# Tuning a minibinder against bacterial ribonuclease H

The target is bacterial ribonuclease H.

Target sequence: MFLDLGIEQIPETYQPPEGELKKVIASTDGGCDPNPGPGGWGVVLRNGQHCKTLYGSELETTNNRMELQAVLEALRALKEPCEILIRSDSKYVIDSLSDWMWKWASKGWRISKNRVPENLDLLKEYAKEVQRHRVSFEWVKGHAGDPDNELADSLAAKGVSEAGSSGR

Starting binder sequence: MRASVFARDDDEDYARFQELAPDNTVLRTHELPPVPRGADHEAAEAEARRRAAALRAGGRRWRLKFERWTDDDDLPPR

Computed backbone of the complex, before any changes:
């Protein structure tokens, strides 16, 4: 039994909300060049006729961290529970967030006795953010002409370039 | 026209600068003044980049976030 102001419980399971929710499609991408090193992420959000783009930079990071960050930021951009489809060209993102993280969570956030998952800080943030949303994932082949995926890639590349320039 | 589900105001863009601990915990967040949609975002972005460069020179970790809200007309057809 936990007690206390200031101790935050990290959800270890995911039960998506039921019922009718407003629908969002998010196309996400992340990059880092060199890897590890300066990185960026990009998001294209669509809700009916409303569209938004987001992007960011981080000085010292990895490709996979930026892929996860993009999804996390897509969720953080919503002001209410939504049904959101995350479209990504990263099998790492999809496998981690749809399946592997919950298996690790069920075992105390461990891969084994002596190993914890990479990017655990981001997985735990996602675990908190995802609870109010009904999230699903769709893999898209990168560089295959999906316009929103290509825009998200361009935004991530802008973030990478700006992080590299700021580090000069 | 329906209201969006997006958290930030459709009429403003935002830039955010965060200082990070070695374990990626956010130590401090600085939000730069919002920029009205359609205005030049360069000053806010340039200021965030200048702060990041200064922190890197001091060996500190940082994260930048830019949120640009755009109209559907400015995106590729879907």

All structures and binding outcomes here are computed predictions, not measurements.

## Round 1: Trp62→Ala

Trp62, on the binder's third strand, lies against the target's Ser57, Leu59, Ala163 and Ser166 and shares a backbone hydrogen bond with Leu59. The Trp62→Ala variant's predicted affinity is far higher than that of the starting design.

Ala62 only grazes target residues 57 to 59, and the hydrogen bond is gone, so the contacts don't explain the gain. Perhaps the bulky indole ring is hard to accommodate at this end of the strand. The mutation is carried forward.

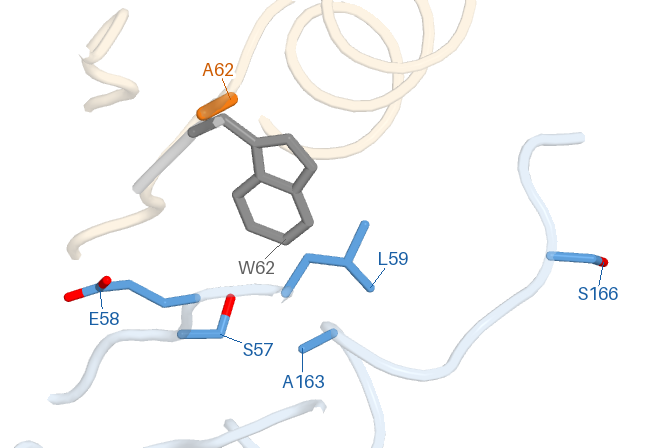
Trp62→Ala, with the old side chain in gray, the new one in orange, and the target's Ser57, Glu58, Leu59, Ala163 and Ser166 in blue. These views use one predicted model apiece and draw its polar contacts as dashes; some don't hold up in repeat predictions, and the text doesn't count them.

## Round 2: Glu67→Tyr + Trp69→Tyr

Further along that strand, Glu67 forms a salt bridge with the target's Lys52 and touches its Leu54, while the binder's Trp69 rests against target His50 and Lys52. Judged against the best design so far, the prediction for Glu67→Tyr + Trp69→Tyr is strongly unfavorable.

The binder shifts, bringing Tyr67 to the target's Trp41 and Glu73, and Tyr69 to its Leu54. The original pair may hold the strand in place around Lys52, though neither mutation can be blamed alone. Both are dropped.

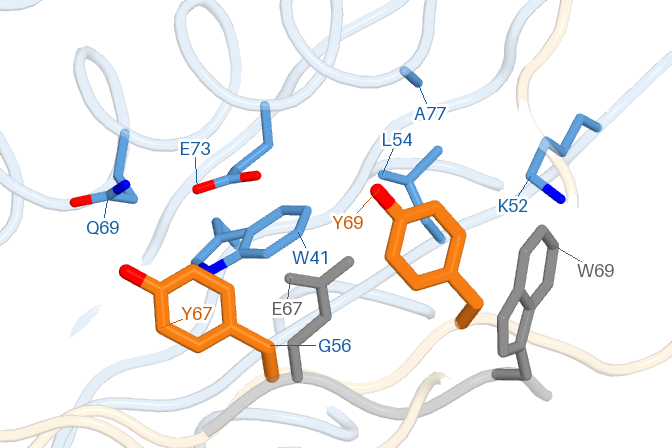
Glu67→Tyr + Trp69→Tyr, with the old binder laid onto the new pose, among target residues including Trp41, Lys52, Leu54 and Glu73.

## Round 3: Leu64→Gly

Leu64, also on the third strand, makes a backbone hydrogen bond with the target's Ser57. The Leu64→Gly variant is predicted to bind far worse than the best design so far.

Gly64 keeps that bond, but distant contacts vanish, including a salt bridge from binder Asp9 to target Lys79. Glycine is flexible and a poor strand former, so it may loosen the backbone that lines up with the target. Leu64 stays.

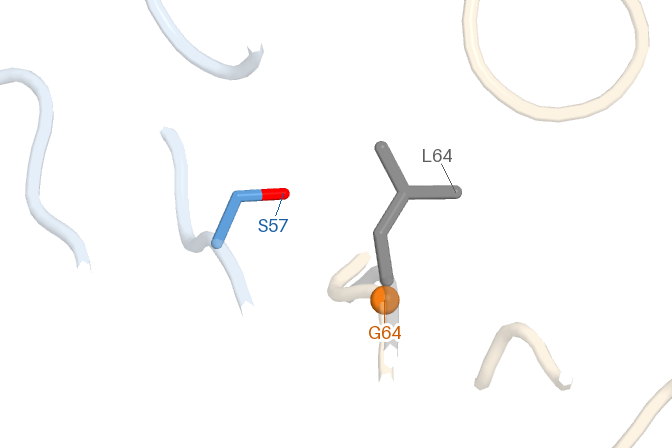
Leu64→Gly beside the target's Ser57.

## Round 4: Glu45→Leu + Glu67→Ala

Glu45, on the binder's first helix, hydrogen-bonds to the target's Tyr55 and pairs with its Lys158. Binder Glu67 meets target Lys52 and Leu54. Were the best design so far to take on Glu45→Leu + Glu67→Ala, the expected result would be a large loss of binding.

Leu45 now touches the target's Glu162, and Ala67 reaches only its Leu54. Removing two salt bridges to target lysines is a plausible cause, though their separate costs are unknown. Both glutamates stay.

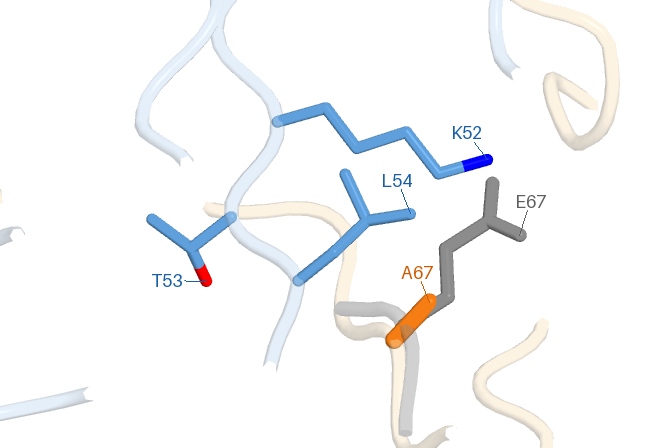
Glu67→Ala with the target's Lys52, Thr53 and Leu54.

## Round 5: Val5→His

Val5, in the binder's N-terminal loop, nestles among the target's Lys22, Asn47, Glu80 and Cys82, and its backbone hydrogen-bonds to target Asn47 and Lys79. Once Val5→His is made, the modelled interaction is much weaker than in the best design so far.

His5 only skims the site, and both hydrogen bonds disappear. A larger, polar ring probably cannot settle where the compact valine does. The mutation is dropped.

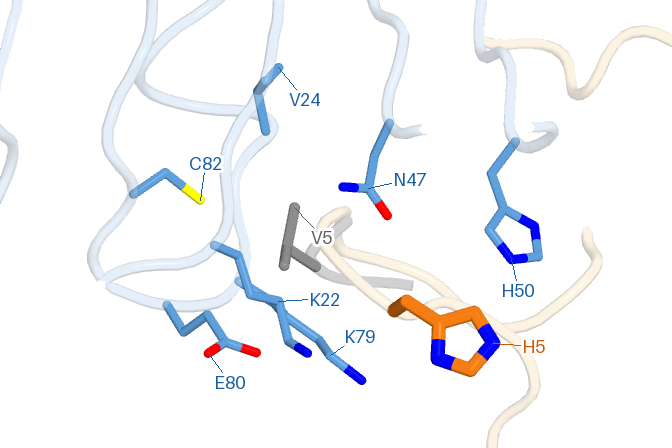
Val5→His among target residues including Lys22, Asn47, Lys79, Glu80 and Cys82.

## Round 6: Val5→Leu

The same valine, seated between the target's Lys22, Asn47, Glu80 and Cys82, now becomes leucine. The variant's predicted affinity is far lower than that of the best design so far.

Leu5 touches all four residues and keeps the backbone bond to target Lys79, but loses the one to Asn47. Being hydrophobic is apparently not enough, and the longer side chain may nudge the loop out of position. Val5 stays.

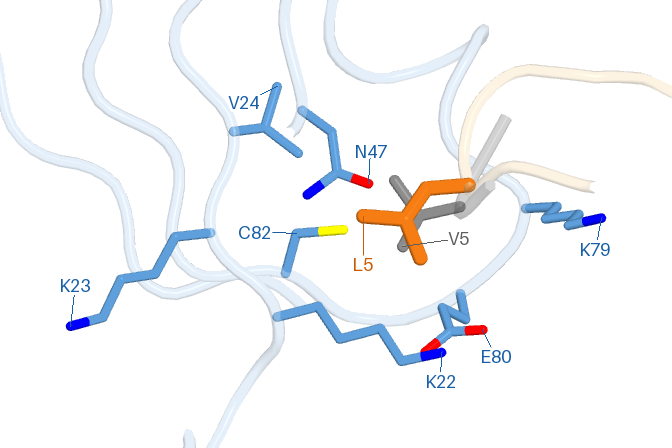
Val5→Leu with nearby target residues, including Lys22, Val24, Asn47, Glu80 and Cys82.

## Round 7: Glu67→Ala + Trp69→Phe

The binder's Glu67 and Trp69 both contact the target's Lys52, one through a salt bridge and the other through close packing. For Glu67→Ala + Trp69→Phe, the computed effect on binding is strongly unfavorable next to the best design so far.

The variant cannot be placed reliably on the target, so there are no new contacts to read. Losing a charge while shrinking a ring may weaken the hold on Lys52. Neither mutation is kept.

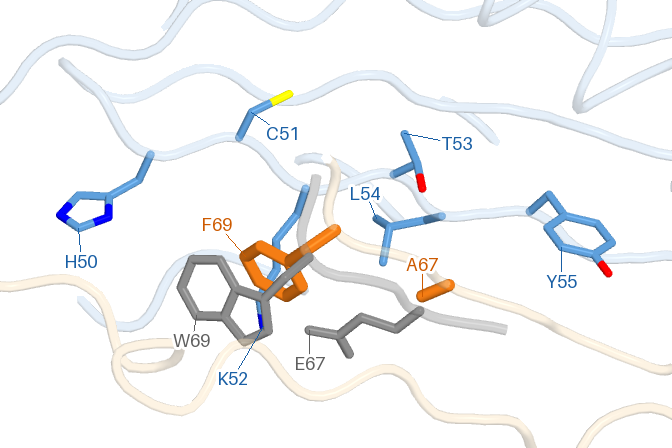
Glu67→Ala + Trp69→Phe, with the variant laid onto the earlier design's pose, along target residues His50 to Tyr55.

## Round 8: Ser4→Leu + Asn24→Trp

Both positions lie in binder loops. Ser4 touches the target's His50 and makes a backbone hydrogen bond to its Lys79, while Asn24 just brushes target Arg65 and Asp121. The Ser4→Leu + Asn24→Trp variant is predicted to bind far worse than the best design so far.

Again, no dependable binding arrangement emerges. Two small polar residues have become large hydrophobic ones, and either or both could be responsible. The pair is dropped.

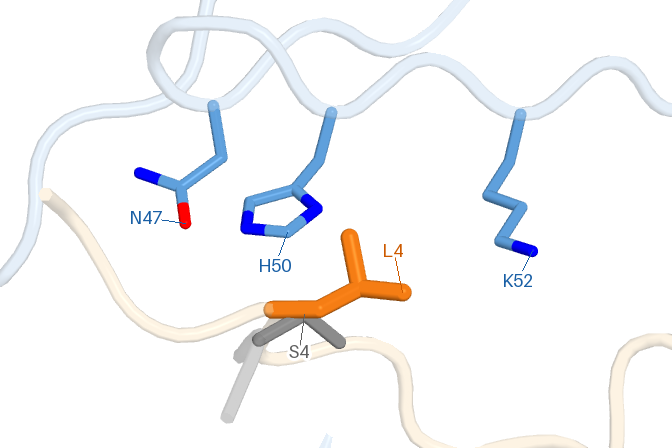
Ser4→Leu near the target's Asn47, His50 and Lys52.

## Round 9: Phe66→Leu

Phe66, midway along the binder's third strand, lies against the target's Tyr55 and pairs with its backbone. Putting Phe66→Leu into the best design so far would bring a large predicted loss of binding.

The variant's position on the target is uncertain, so any explanation is tentative. A flat aromatic ring may suit Tyr55 in a way that a branched side chain cannot. Phe66 stays.

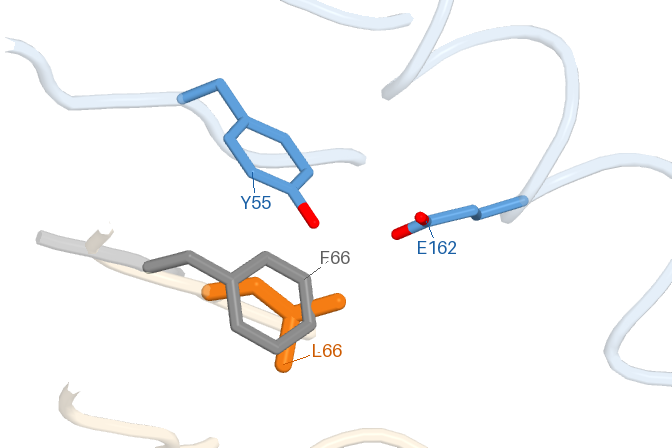
Phe66→Leu with the target's Tyr55 and Glu162.

## Round 10: Arg49→Lys

Arg49, on the binder's first helix, leans against the target's Glu162 and forms a salt bridge with it. Once Arg49→Lys is made, the predicted interaction is weaker than in the best design so far.

Lys49 keeps both the contact and the salt bridge, so the contacts offer no clear reason. Arginine's broad guanidinium group may simply engage the carboxylate better. Arg49 is retained.

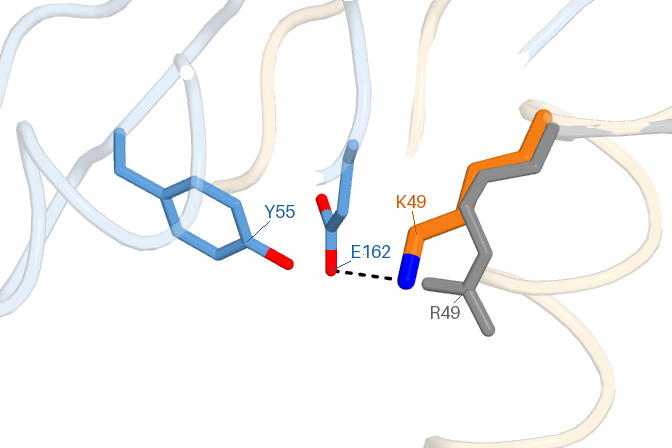
Arg49→Lys beside the target's Tyr55 and Glu162.

## Round 11: Arg61→Lys + Thr70→Val

These loop residues flank the binder's third strand. Arg61 makes only glancing contact with the target's Glu58 and Glu60, while Thr70 touches target Cys51 and pairs with its backbone. The Arg61→Lys + Thr70→Val variant's predicted affinity is higher than that of the best design so far.

Lys61 has no lasting partner on the target. Val70 keeps the Cys51 interactions and also reaches target Lys52. Valine resembles threonine in shape but is nonpolar, which may improve the packing here, though neither mutation is tested alone. Both are carried forward.

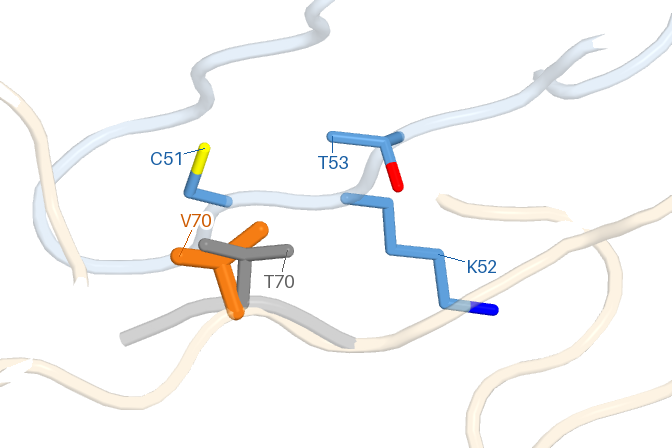
Thr70→Val with the target's Cys51, Lys52 and Thr53.

## Round 12: Phe6→Gln + Leu64→Tyr

Phe6, in the binder's N-terminal loop, sits against the target's Leu45, Asn47, His50 and Lys52. Binder Leu64 pairs with the backbone of target Ser57. Measured against the best design so far, the computed call on Phe6→Gln + Leu64→Tyr is strongly unfavorable.

Tyr64 keeps the backbone bond and adds hydrogen bonds to target Ser57 and Glu162. Gln6, however, makes no consistent contact, and binder residues 2, 4 and 5 lose contacts too. A loosened loop may outweigh the new bonds, but the two effects aren't separated. Both mutations are dropped.

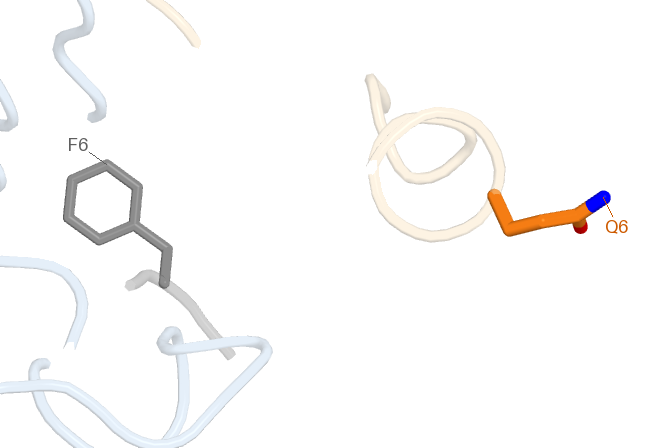
Phe6→Gln, with the old binder laid onto the new pose and no target residue near enough to draw.

## Round 13: Phe6→Leu

This time Phe6 changes alone, offering a nonaromatic side chain to the target's Leu45, Asn47, His50 and Lys52. The Phe6→Leu variant is predicted to bind far worse than the best design so far.

Leu6 touches a broad patch of the target, including Val24, Leu45 and His50, but backbone hydrogen bonds from binder Ala3 to target His50 and from binder Ala7 to target Ala77 are lost. The phenyl ring may be what seats the surrounding loop. Phe6 stays.

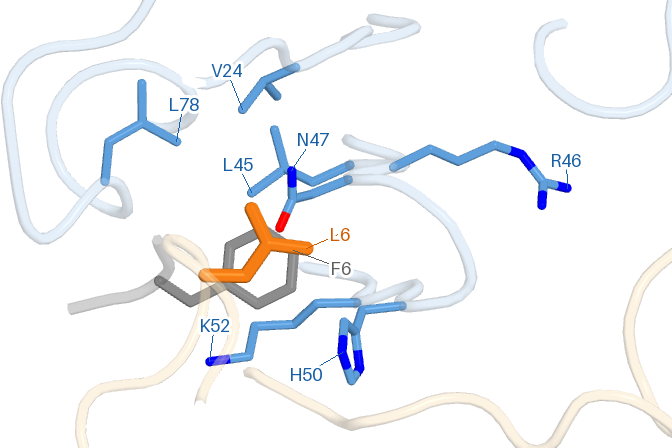
Phe6→Leu among target residues including Val24, Leu45, Asn47, His50 and Lys52.

## Round 14: Val5→Ile

Isoleucine keeps the branching of binder Val5 and adds one carbon at the site formed by target Lys22, Asn47, Glu80 and Cys82. Were the best design so far to take on Val5→Ile, the expected result would be a large loss of binding.

Ile5 keeps those neighbors and gains target Val24, but loses the backbone hydrogen bond to Asn47, just as histidine and leucine do. All three are larger than valine, suggesting a tight size limit. Val5 is retained.

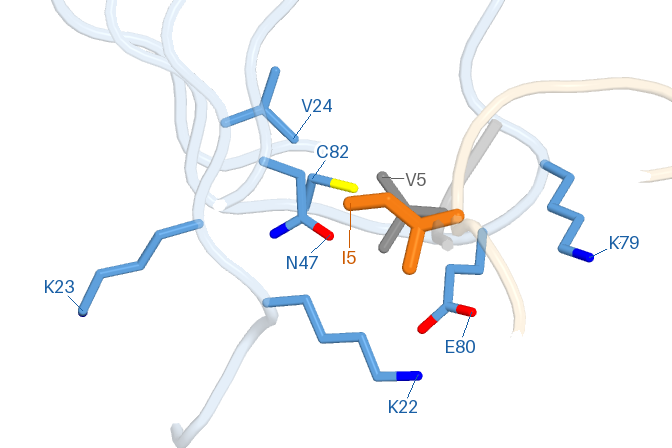
Val5→Ile with target residues including Lys22, Val24, Asn47, Glu80 and Cys82.

## Round 15: Pro76→Ala

Pro76, in the binder's C-terminal tail, rests against the target's Pro147. Once Pro76→Ala is made, the modelled interaction is severely undermined relative to the best design so far.

Ala76 finds no stable contact, and neighboring Leu75 lets go of target Cys51. Proline's ring probably supplies both a nonpolar surface and the stiffness to hold the tail in place. Pro76 stays.

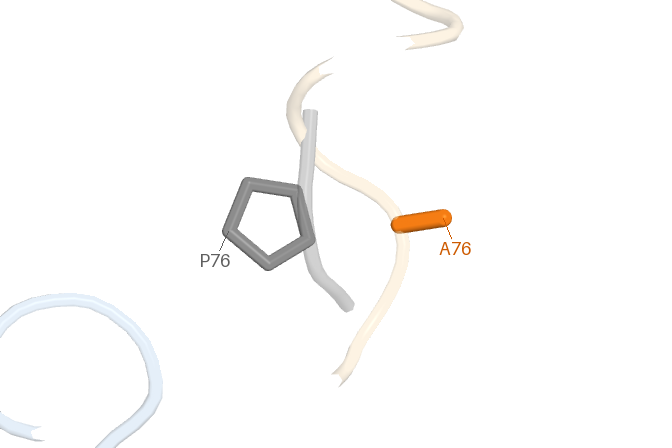
Pro76→Ala, with the old binder laid onto the new pose and no target residue within drawing range.

## Round 16: Arg63→Ala

Arg63, on the binder's third strand, touches the target's Glu58 and forms a salt bridge with it. Compared with the best design so far, the prediction for Arg63→Ala is favorable.

Ala63 still touches Glu58 without the salt bridge. Elsewhere, binder Phe6 gains contact with target Leu78, and binder Lys65 with target Trp41. The contacts don't settle the cause, but the salt bridge may not repay the cost of pinning down a long, well-solvated side chain. The mutation is kept.

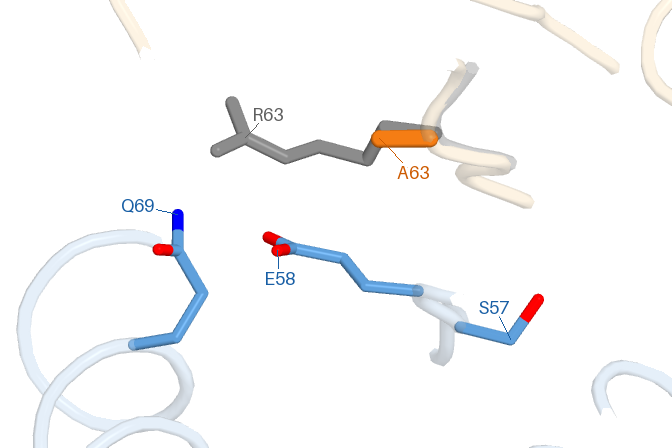
Arg63→Ala with the target's Ser57, Glu58 and Gln69.

## The final design: Arg61→Lys + Trp62→Ala + Arg63→Ala + Thr70→Val

The best design overall carries these four mutations. It is predicted to bind far better than the start, and its interface is modelled with confidence.

Final binder sequence: MRASVFARDDDEDYARFQELAPDNTVLRTHELPPVPRGADHEAAEAEARRRAAALRAGGRKAALKFERWVDDDDLPPR

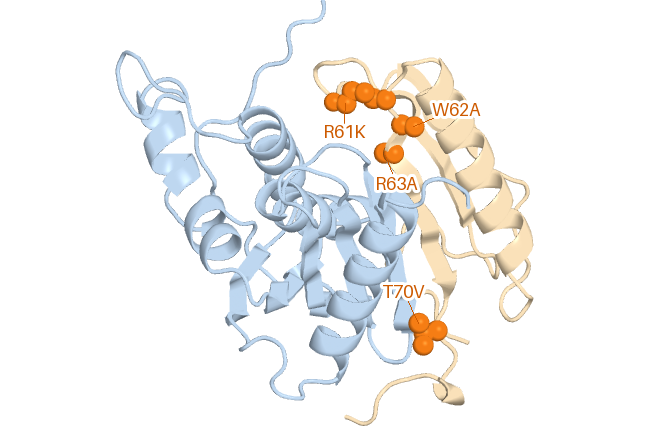
The whole final complex, with the target in pale blue, the binder in pale orange and the side chains that differ from the start as orange spheres.

## What this target wants from a binder

The predictions favor a binder strand that pairs with the target's backbone, running from binder positions 64, 66, 68 and 70 to target Ser57, Tyr55, Thr53 and Cys51. Along it, they prefer an aromatic Phe66 against Tyr55, and leucine over glycine at 64. An acidic Glu67, a large aromatic Trp69 and a nonpolar Val70 around target Lys52 also look suitable, though that evidence comes only from paired mutations. At binder positions 62 and 63, small alanines do better than tryptophan and arginine.

In the binder's N-terminal loop, the predictions favor an exact fit, with compact Val5 beside target Asn47 and aromatic Phe6 against target Leu45 and His50. They also favor binder Arg49 opposite target Glu162, a rigid Pro76 against target Pro147 and, less certainly, an acidic Glu45 near target Tyr55 and Lys158.

The changes to avoid, by these predictions, are enlarging binder position 5, removing the rings at 6, 66 or 76, and stripping both glutamates that face the target's lysines. Conservative swaps deserve caution too, since a side chain can keep or even add contacts while predicted binding falls.